The target is the chaperone NapD from Pseudomonadota.

Target sequence: MNLCSMVLNARPAQAAAVRTRLEAIEGVEVHAVSDTGRLVLTLEHPDRTYYAETMMQMHNVAGVLSAALIYEFHDEQEVTQKEVSQ

Starting nanobody, numbered sequentially along the chain: EVQLVESGGGLVQPGGSLRLSCAASGRTLSDYVMAWFRQAPGQEREFVAGISRSGDKTLYADSVRGRFTNSRDNSKNTLYLQMNSLRAEDTAVYYCAASDFDELPPGMPAGLFDYWGQGTLVTVSS

Every structure and every effect on binding described here is a computational prediction, and none comes from an experiment.

## Trial 1: Arg53Gly

We begin in the binder's CDR2 with Arg53Gly, which is predicted to bind far more weakly than the starting design. Arg53 only grazes the target's Asp35, yet with glycine in its place no reliable pose emerges. So light a contact hardly explains so large a loss. Perhaps the positive charge matters near that acidic residue, or perhaps glycine loosens the loop. The starting design remains the incumbent, our best so far.

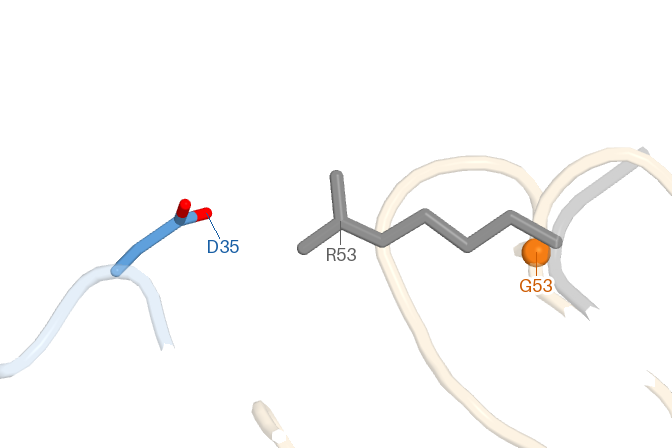
Arg53Gly is laid onto the earlier design's pose near target Asp35, with the old side chain in gray, the new in orange and target residues in blue. In every panel, a dashed line is a polar contact in that particular model; only those that persist from model to model count as bonds in the text.

## Trial 2: Phe101Val

Moving to CDR3, we try Phe101Val, and predicted binding becomes much weaker. The binder's Phe101 lies across the target's Ala32, Val33, Ser34, Arg38 and Val40, all of them in strands. With valine, the complex cannot be placed with confidence. Valine is hydrophobic too, but it is short and branched, and it probably cannot cover the surface that a flat ring spans. We keep the phenylalanine.

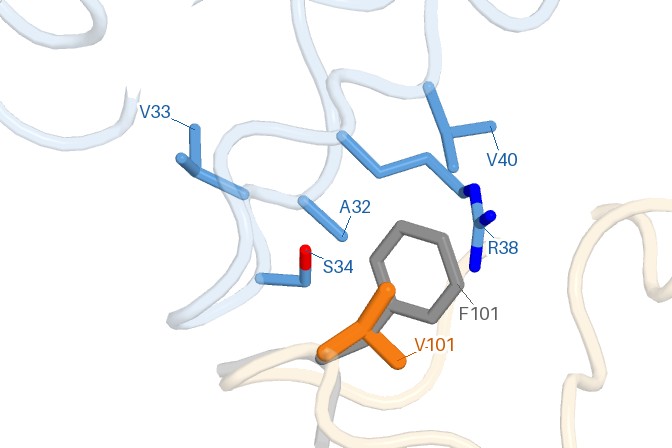
Phe101Val is shown with target Ala32, Val33, Ser34, Arg38 and Val40.

## Trial 3: Asp102Gln

With Asp102Gln, the nanobody is predicted to bind more tightly. This CDR3 residue rests against the target's Val33 and pairs with it backbone to backbone, and both features survive. Glutamine gives up the aspartate's additional hydrogen bond to the Val33 backbone and makes one to the target's Asp35. A plausible reading is that a slim, neutral amide suits this spot, since it can donate a hydrogen bond to an acid that aspartate would repel.

The pose also shifts. The binder's Asp100 loses a bond to the backbone of target Asp35 and gains one to Thr36. Binder Glu103 now bonds to the backbone of target Val33, while binder Pro106 leaves target Val40. This variant becomes the incumbent.

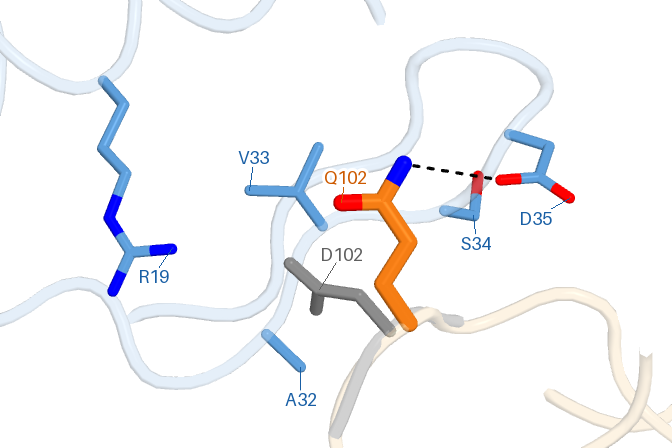
Asp102Gln is shown with target Arg19, Ala32, Val33, Ser34 and Asp35.

## Trial 4: Pro105Trp

Pro105Trp, further along CDR3, leaves predicted binding about the same. The proline sits against the target's Ala32, whereas the much larger tryptophan covers His31, Ala32 and Val40. But the pose moves, and other binder residues let go of the target: Pro106 of His31, Pro109 of Ile70, and Leu112 of Val40. The gains and losses seem to cancel, so the incumbent keeps its proline.

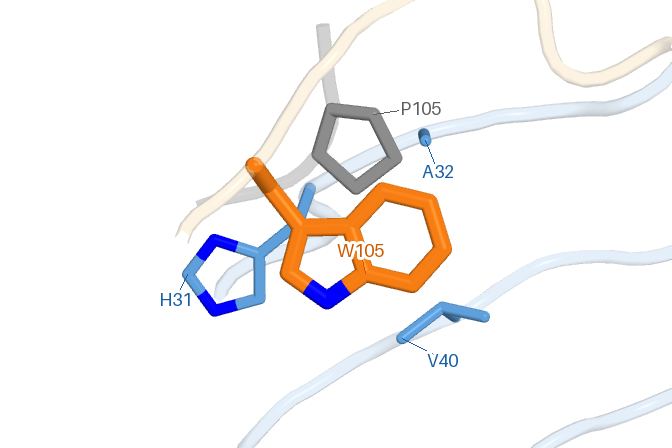
Pro105Trp is shown with target His31, Ala32 and Val40.

## Trial 5: Asp100Ser

The Asp100Ser variant is expected to bind far more weakly. The binder's Asp100 pairs its backbone with that of target Asp35, hydrogen-bonds to Thr36 and forms a salt bridge with Arg38. Serine yields no dependable pose. Notice that taking away the like charge beside Asp35 does not compensate. The carboxylate probably fastens CDR3 to this target loop in a way a short, neutral hydroxyl cannot. Asp100 stays.

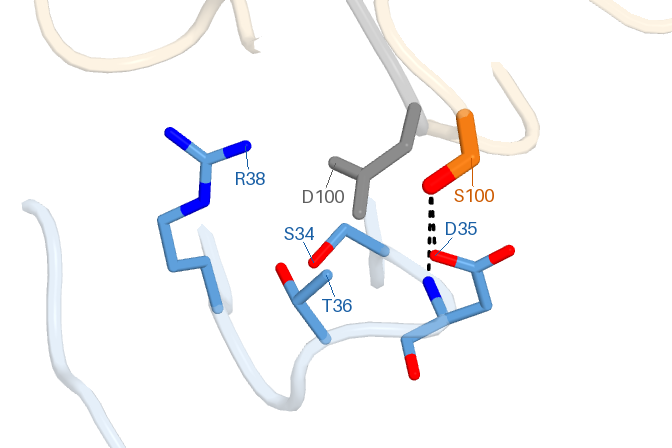
Asp100Ser is shown with target Ser34, Asp35, Thr36 and Arg38.

## Trial 6: Gly111Val

Next comes Gly111Val in CDR3, and the prediction is for tighter binding. Glycine and valine alike only brush the target's Arg38, and the binder's Pro105 even loses its packing against target Ala32. The contacts therefore do not explain the gain. Valine allows fewer backbone conformations than glycine and may steady the loop, but that is conjecture. Val111 joins Gln102 in the incumbent.

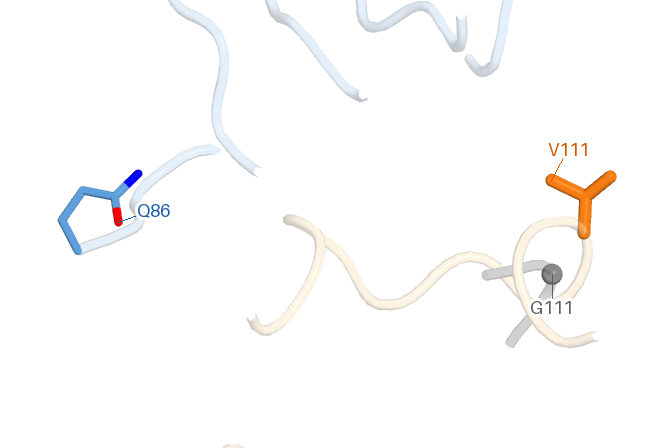
Gly111Val is shown with target Gln86.

## Trial 7: Gln102Tyr

Gln102Tyr is predicted to bind much more weakly than the incumbent. Tyrosine keeps the backbone pairing and packing with the target's Val33, still hydrogen-bonds to Asp35, and adds packing against Ser34 and Asp35. Nothing in those contacts accounts for the drop. A bulky, rigid ring may fit this polar stretch less comfortably than a flexible amide does. We carry on with glutamine.

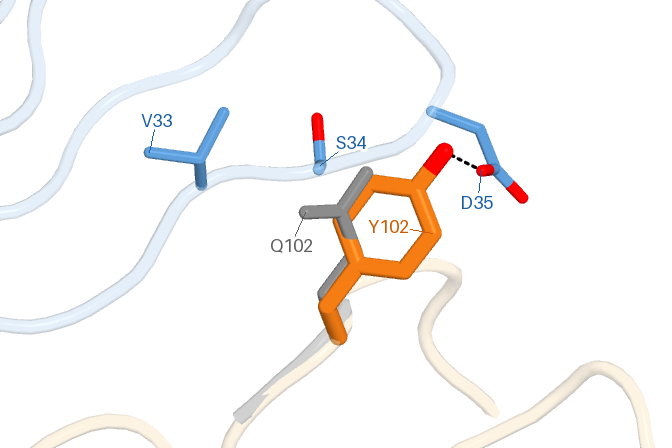
Gln102Tyr is shown with target Val33, Ser34 and Asp35.

## Trial 8: Pro105Trp with Val111 present

We return to Pro105Trp, now in a binder carrying Val111, and this time it is predicted to bind more weakly. The proline is only just in touch with target Ala32, and tryptophan again spreads over His31, Ala32 and Val40. Meanwhile the binder's Glu103 loses its hydrogen bond to the backbone of target Val33, and Pro106 comes off target His31. The worth of this ring appears to depend on how the rest of the loop accommodates it. The incumbent stands.

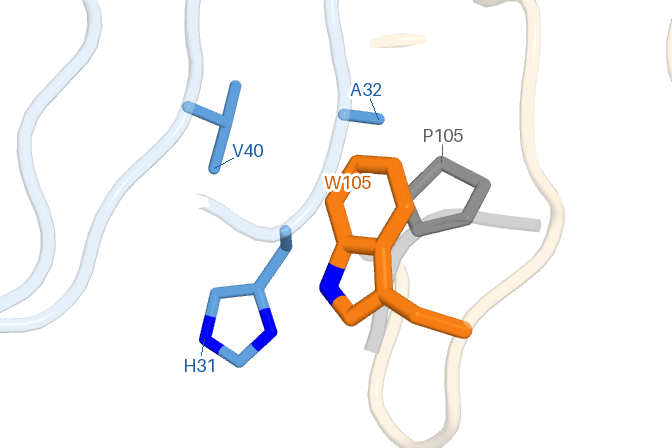
Pro105Trp is shown with target His31, Ala32 and Val40, the old binder laid onto the new pose.

## Trial 9: Glu103Asp + Pro109Arg + Ala110Ser

Taken together, the CDR3 replacements Glu103Asp + Pro109Arg + Ala110Ser give far weaker predicted binding. The binder's Glu103 rests on target Ala32 and hydrogen-bonds to the Val33 backbone, while the shorter aspartate merely skims His31 and Ala32. Arginine at 109 lies against target Ile70, as proline does, and neither residue at 110 has a lasting contact with the target. Lost reach at 103 is a possible cause, but this trial cannot separate the replacements. None is carried forward.

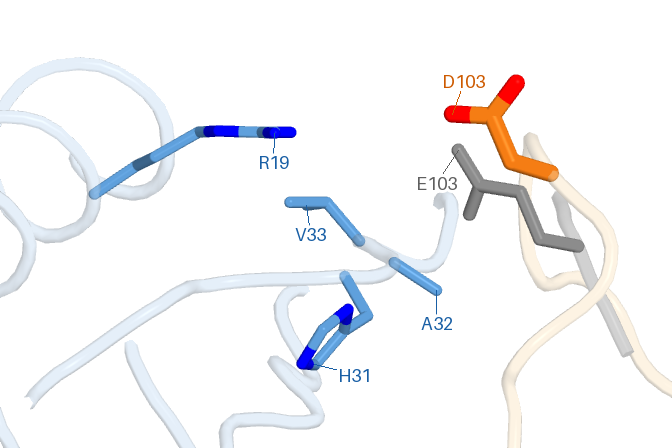
Glu103Asp is shown with target Arg19, His31, Ala32 and Val33.

## Trial 10: Phe101Tyr

Phe101Tyr adds just a hydroxyl group, and the variant is predicted to bind far more weakly. The ring still meets the target's Ala32, Val33, Ser34, Arg38 and Val40. What changes is the binder's Leu112, which loses its packing on target Val7 and a hydrogen bond from its backbone to target Arg38. The hydroxyl may be hard to accommodate, disturbing this neighboring contact. Together with the valine result, this suggests a site particular about both size and polarity. Phenylalanine is retained.

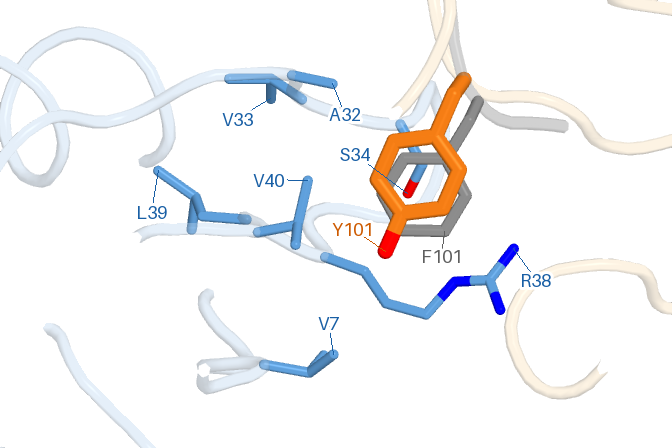
Phe101Tyr is shown with target Val7, Ala32, Val33, Ser34, Arg38, Leu39 and Val40.

## Trial 11: Ser99Thr + Pro105Trp + Pro109Arg

The combination Ser99Thr + Pro105Trp + Pro109Arg, all in CDR3, is predicted to bind more tightly. Threonine at 99, like serine, has only a glancing contact with target Arg38. Trp105 covers the target's His31, Ala32 and Val40, where proline hardly reaches Ala32. Arg109 keeps the contact with target Ile70 and extends it to Tyr71, as its long side chain allows. Elsewhere, binder Phe101 gains target Leu39 and binder Gln102 gains target Ser34, although Glu103 loses its bond to the target's Val33 backbone.

Tryptophan alone has not helped, and Arg109 was part of an unfavorable set, so the credit goes to the group. This time the binder's Pro106 keeps its hold on target His31, which suggests the loop makes room for the ring more easily. The whole set enters the incumbent.

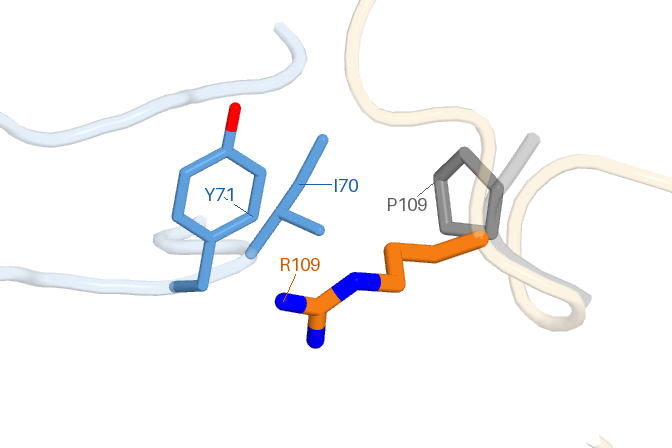
Pro109Arg is shown with target Ile70 and Tyr71.

## Trial 12: Glu103Trp

Weaker binding is predicted for Glu103Trp. In the incumbent, the binder's Glu103 forms a salt bridge with Arg19, in a target helix, and rests on Ala32. Tryptophan lies against Ala32 and Val33 but cannot make that salt bridge, and binder Pro106 slips off target His31. The added nonpolar contact apparently does not repay these losses. Along with the earlier aspartate variant, this hints that both charge and length matter here. Glu103 remains.

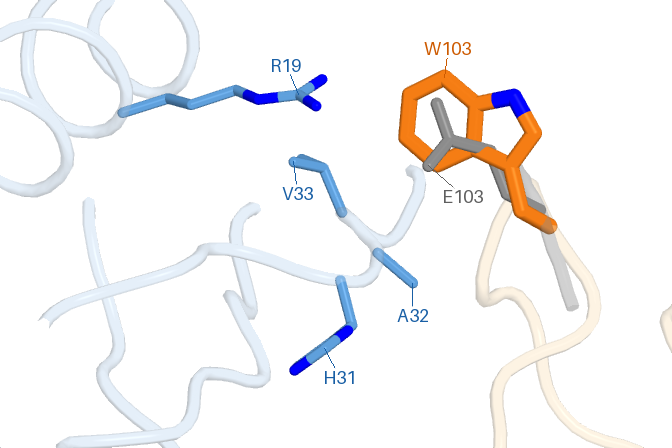
Glu103Trp is shown with target Arg19, His31, Ala32 and Val33.

## Trial 13: Leu104Trp

One position along, Leu104Trp is predicted to bind more weakly. The binder's leucine scarcely reaches target His31, and tryptophan finds no stable contact with the target at all. Its neighbors rearrange, however. Binder Trp105 gains a hydrogen bond to target His31 and packing on Thr42 but leaves Ala32, and binder Pro106 loses His31. The extra bulk seems to disturb the loop without adding an interaction of its own. We stay with leucine.

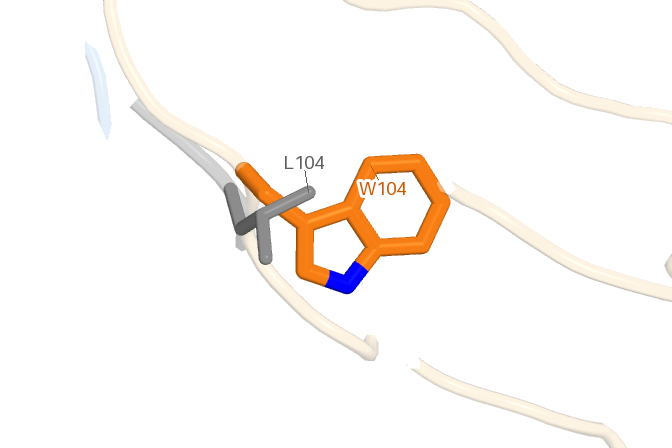
Leu104Trp is shown, with no target residue close enough to be drawn.

## Trial 14: Leu104Pro

At the same position, Leu104Pro makes little difference to predicted binding. Proline drops leucine's faint contact with target His31, and the binder's Gln102 stops packing against target Ser34. Position 104 seems to contribute little directly, so a compact residue that leaves Trp105 and Pro106 in place is tolerated. The incumbent is unchanged.

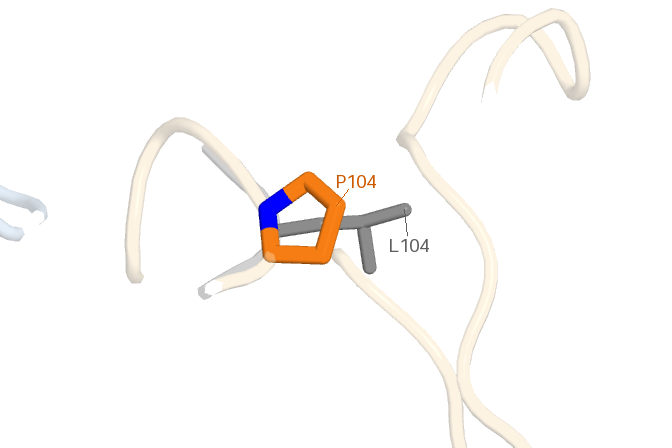
Leu104Pro is shown, with no target residue near enough to appear.

## Trial 15: Asp100Phe + Gly107Asn + Leu112Ile

For Asp100Phe + Gly107Asn + Leu112Ile, predicted binding is far weaker. In the incumbent's CDR3, Asp100 engages the target's Asp35, Thr36 and Arg38, Gly107 lightly touches Tyr71, and Leu112 nestles against Val7, Val40 and Ile70. The variant has no trustworthy pose to compare. Losing the carboxylate is a likely contributor, given what serine did at 100 on its own. The other replacements cannot be judged separately, and the set is discarded.

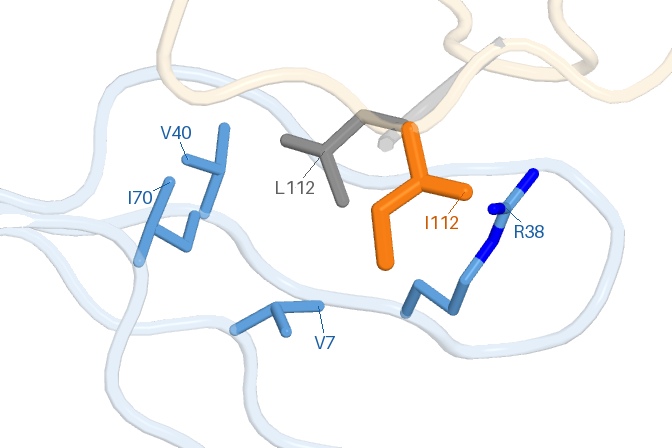
Leu112Ile is laid onto the earlier design's pose, with target Val7, Arg38, Val40 and Ile70.

## Trial 16: Val111Ile

Val111Ile is predicted to bind about as tightly as the incumbent. At this binder position, valine and isoleucine each make only marginal contact with target Ile70. Both branch close to the backbone, so the result fits the idea that position 111 acts through loop shape, although it does not prove it. Valine is kept.

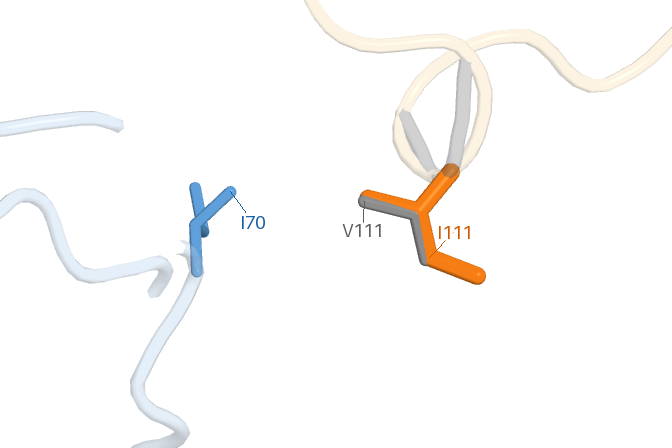
Val111Ile is shown with target Ile70.

## Trial 17: Asp100Glu + Phe101Leu + Leu112Phe

The variant Asp100Glu + Phe101Leu + Leu112Phe is predicted to bind much more weakly. Each replacement preserves charge or hydrophobic character while altering shape. Glutamate lengthens the acid that meets the target's Thr36 and Arg38, leucine removes the ring lying between Ala32 and Val40, and phenylalanine enlarges the residue against Val7, Val40 and Ile70. No convincing pose results. We cannot single out a cause, but keeping the general chemistry is evidently not enough when these positions change together. The incumbent holds.

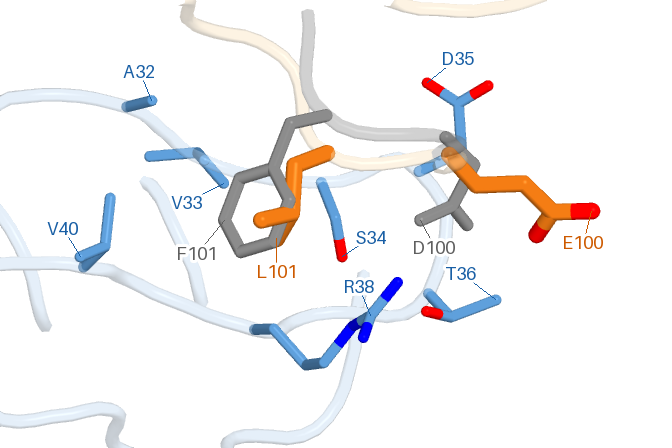
Phe101Leu and Asp100Glu are laid onto the earlier design's pose, with target Ala32, Val33, Ser34, Asp35, Thr36, Arg38 and Val40.

## What the predictions favor

The best design is the one from trial 11, carrying Ser99Thr + Asp102Gln + Pro105Trp + Pro109Arg + Gly111Val. It has a confidently modelled interface and is predicted to bind far more tightly than the starting nanobody.

Final sequence: EVQLVESGGGLVQPGGSLRLSCAASGRTLSDYVMAWFRQAPGQEREFVAGISRSGDKTLYADSVRGRFTNSRDNSKNTLYLQMNSLRAEDTAVYYCAATDFQELWPGMRAVLFDYWGQGTLVTVSS

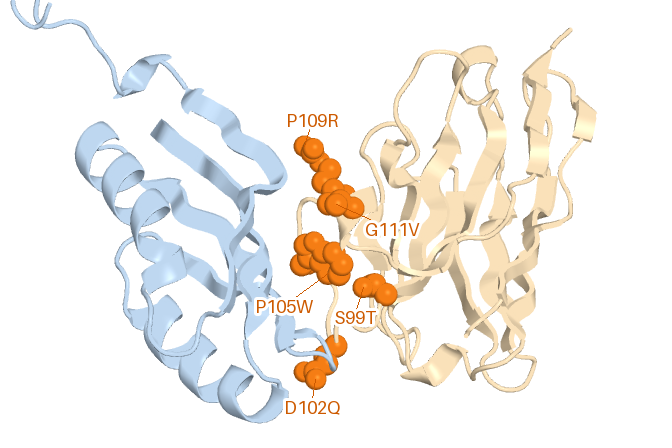
The whole final complex is shown with the target in pale blue, the binder in pale orange and the side chains that differ from the start as orange spheres.

Against NapD, the predictions favor a CDR3 built around positions 100 to 102. They call for aspartate at 100, facing the target's Thr36 and Arg38, and phenylalanine at 101, spread over the target's strands. At 102 they prefer a slim, neutral amide that bonds to target Asp35 while the backbone pairs with Val33.

Around that core, the model places salt bridges from binder Arg53 to target Asp35, from Glu103 to target Arg19, and from Asp114 to target Arg38. Binder Leu112 supplies hydrophobic packing against target Val7, Val40 and Ile70, though neither it nor Asp114 is tested alone. Trp105 over the target's His31, Ala32 and Val40 and Arg109 along Ile70 and Tyr71 are favored as a set with Thr99. Position 111 prefers a branched residue to glycine.

The predictions argue against removing the charge at binder positions 53 or 100, shrinking the ring at 101 or adding a hydroxyl to it, and placing bulky aromatics at 102, 103 or 104. Here a larger side chain is worth judging by what its neighbors lose as well as by what it touches.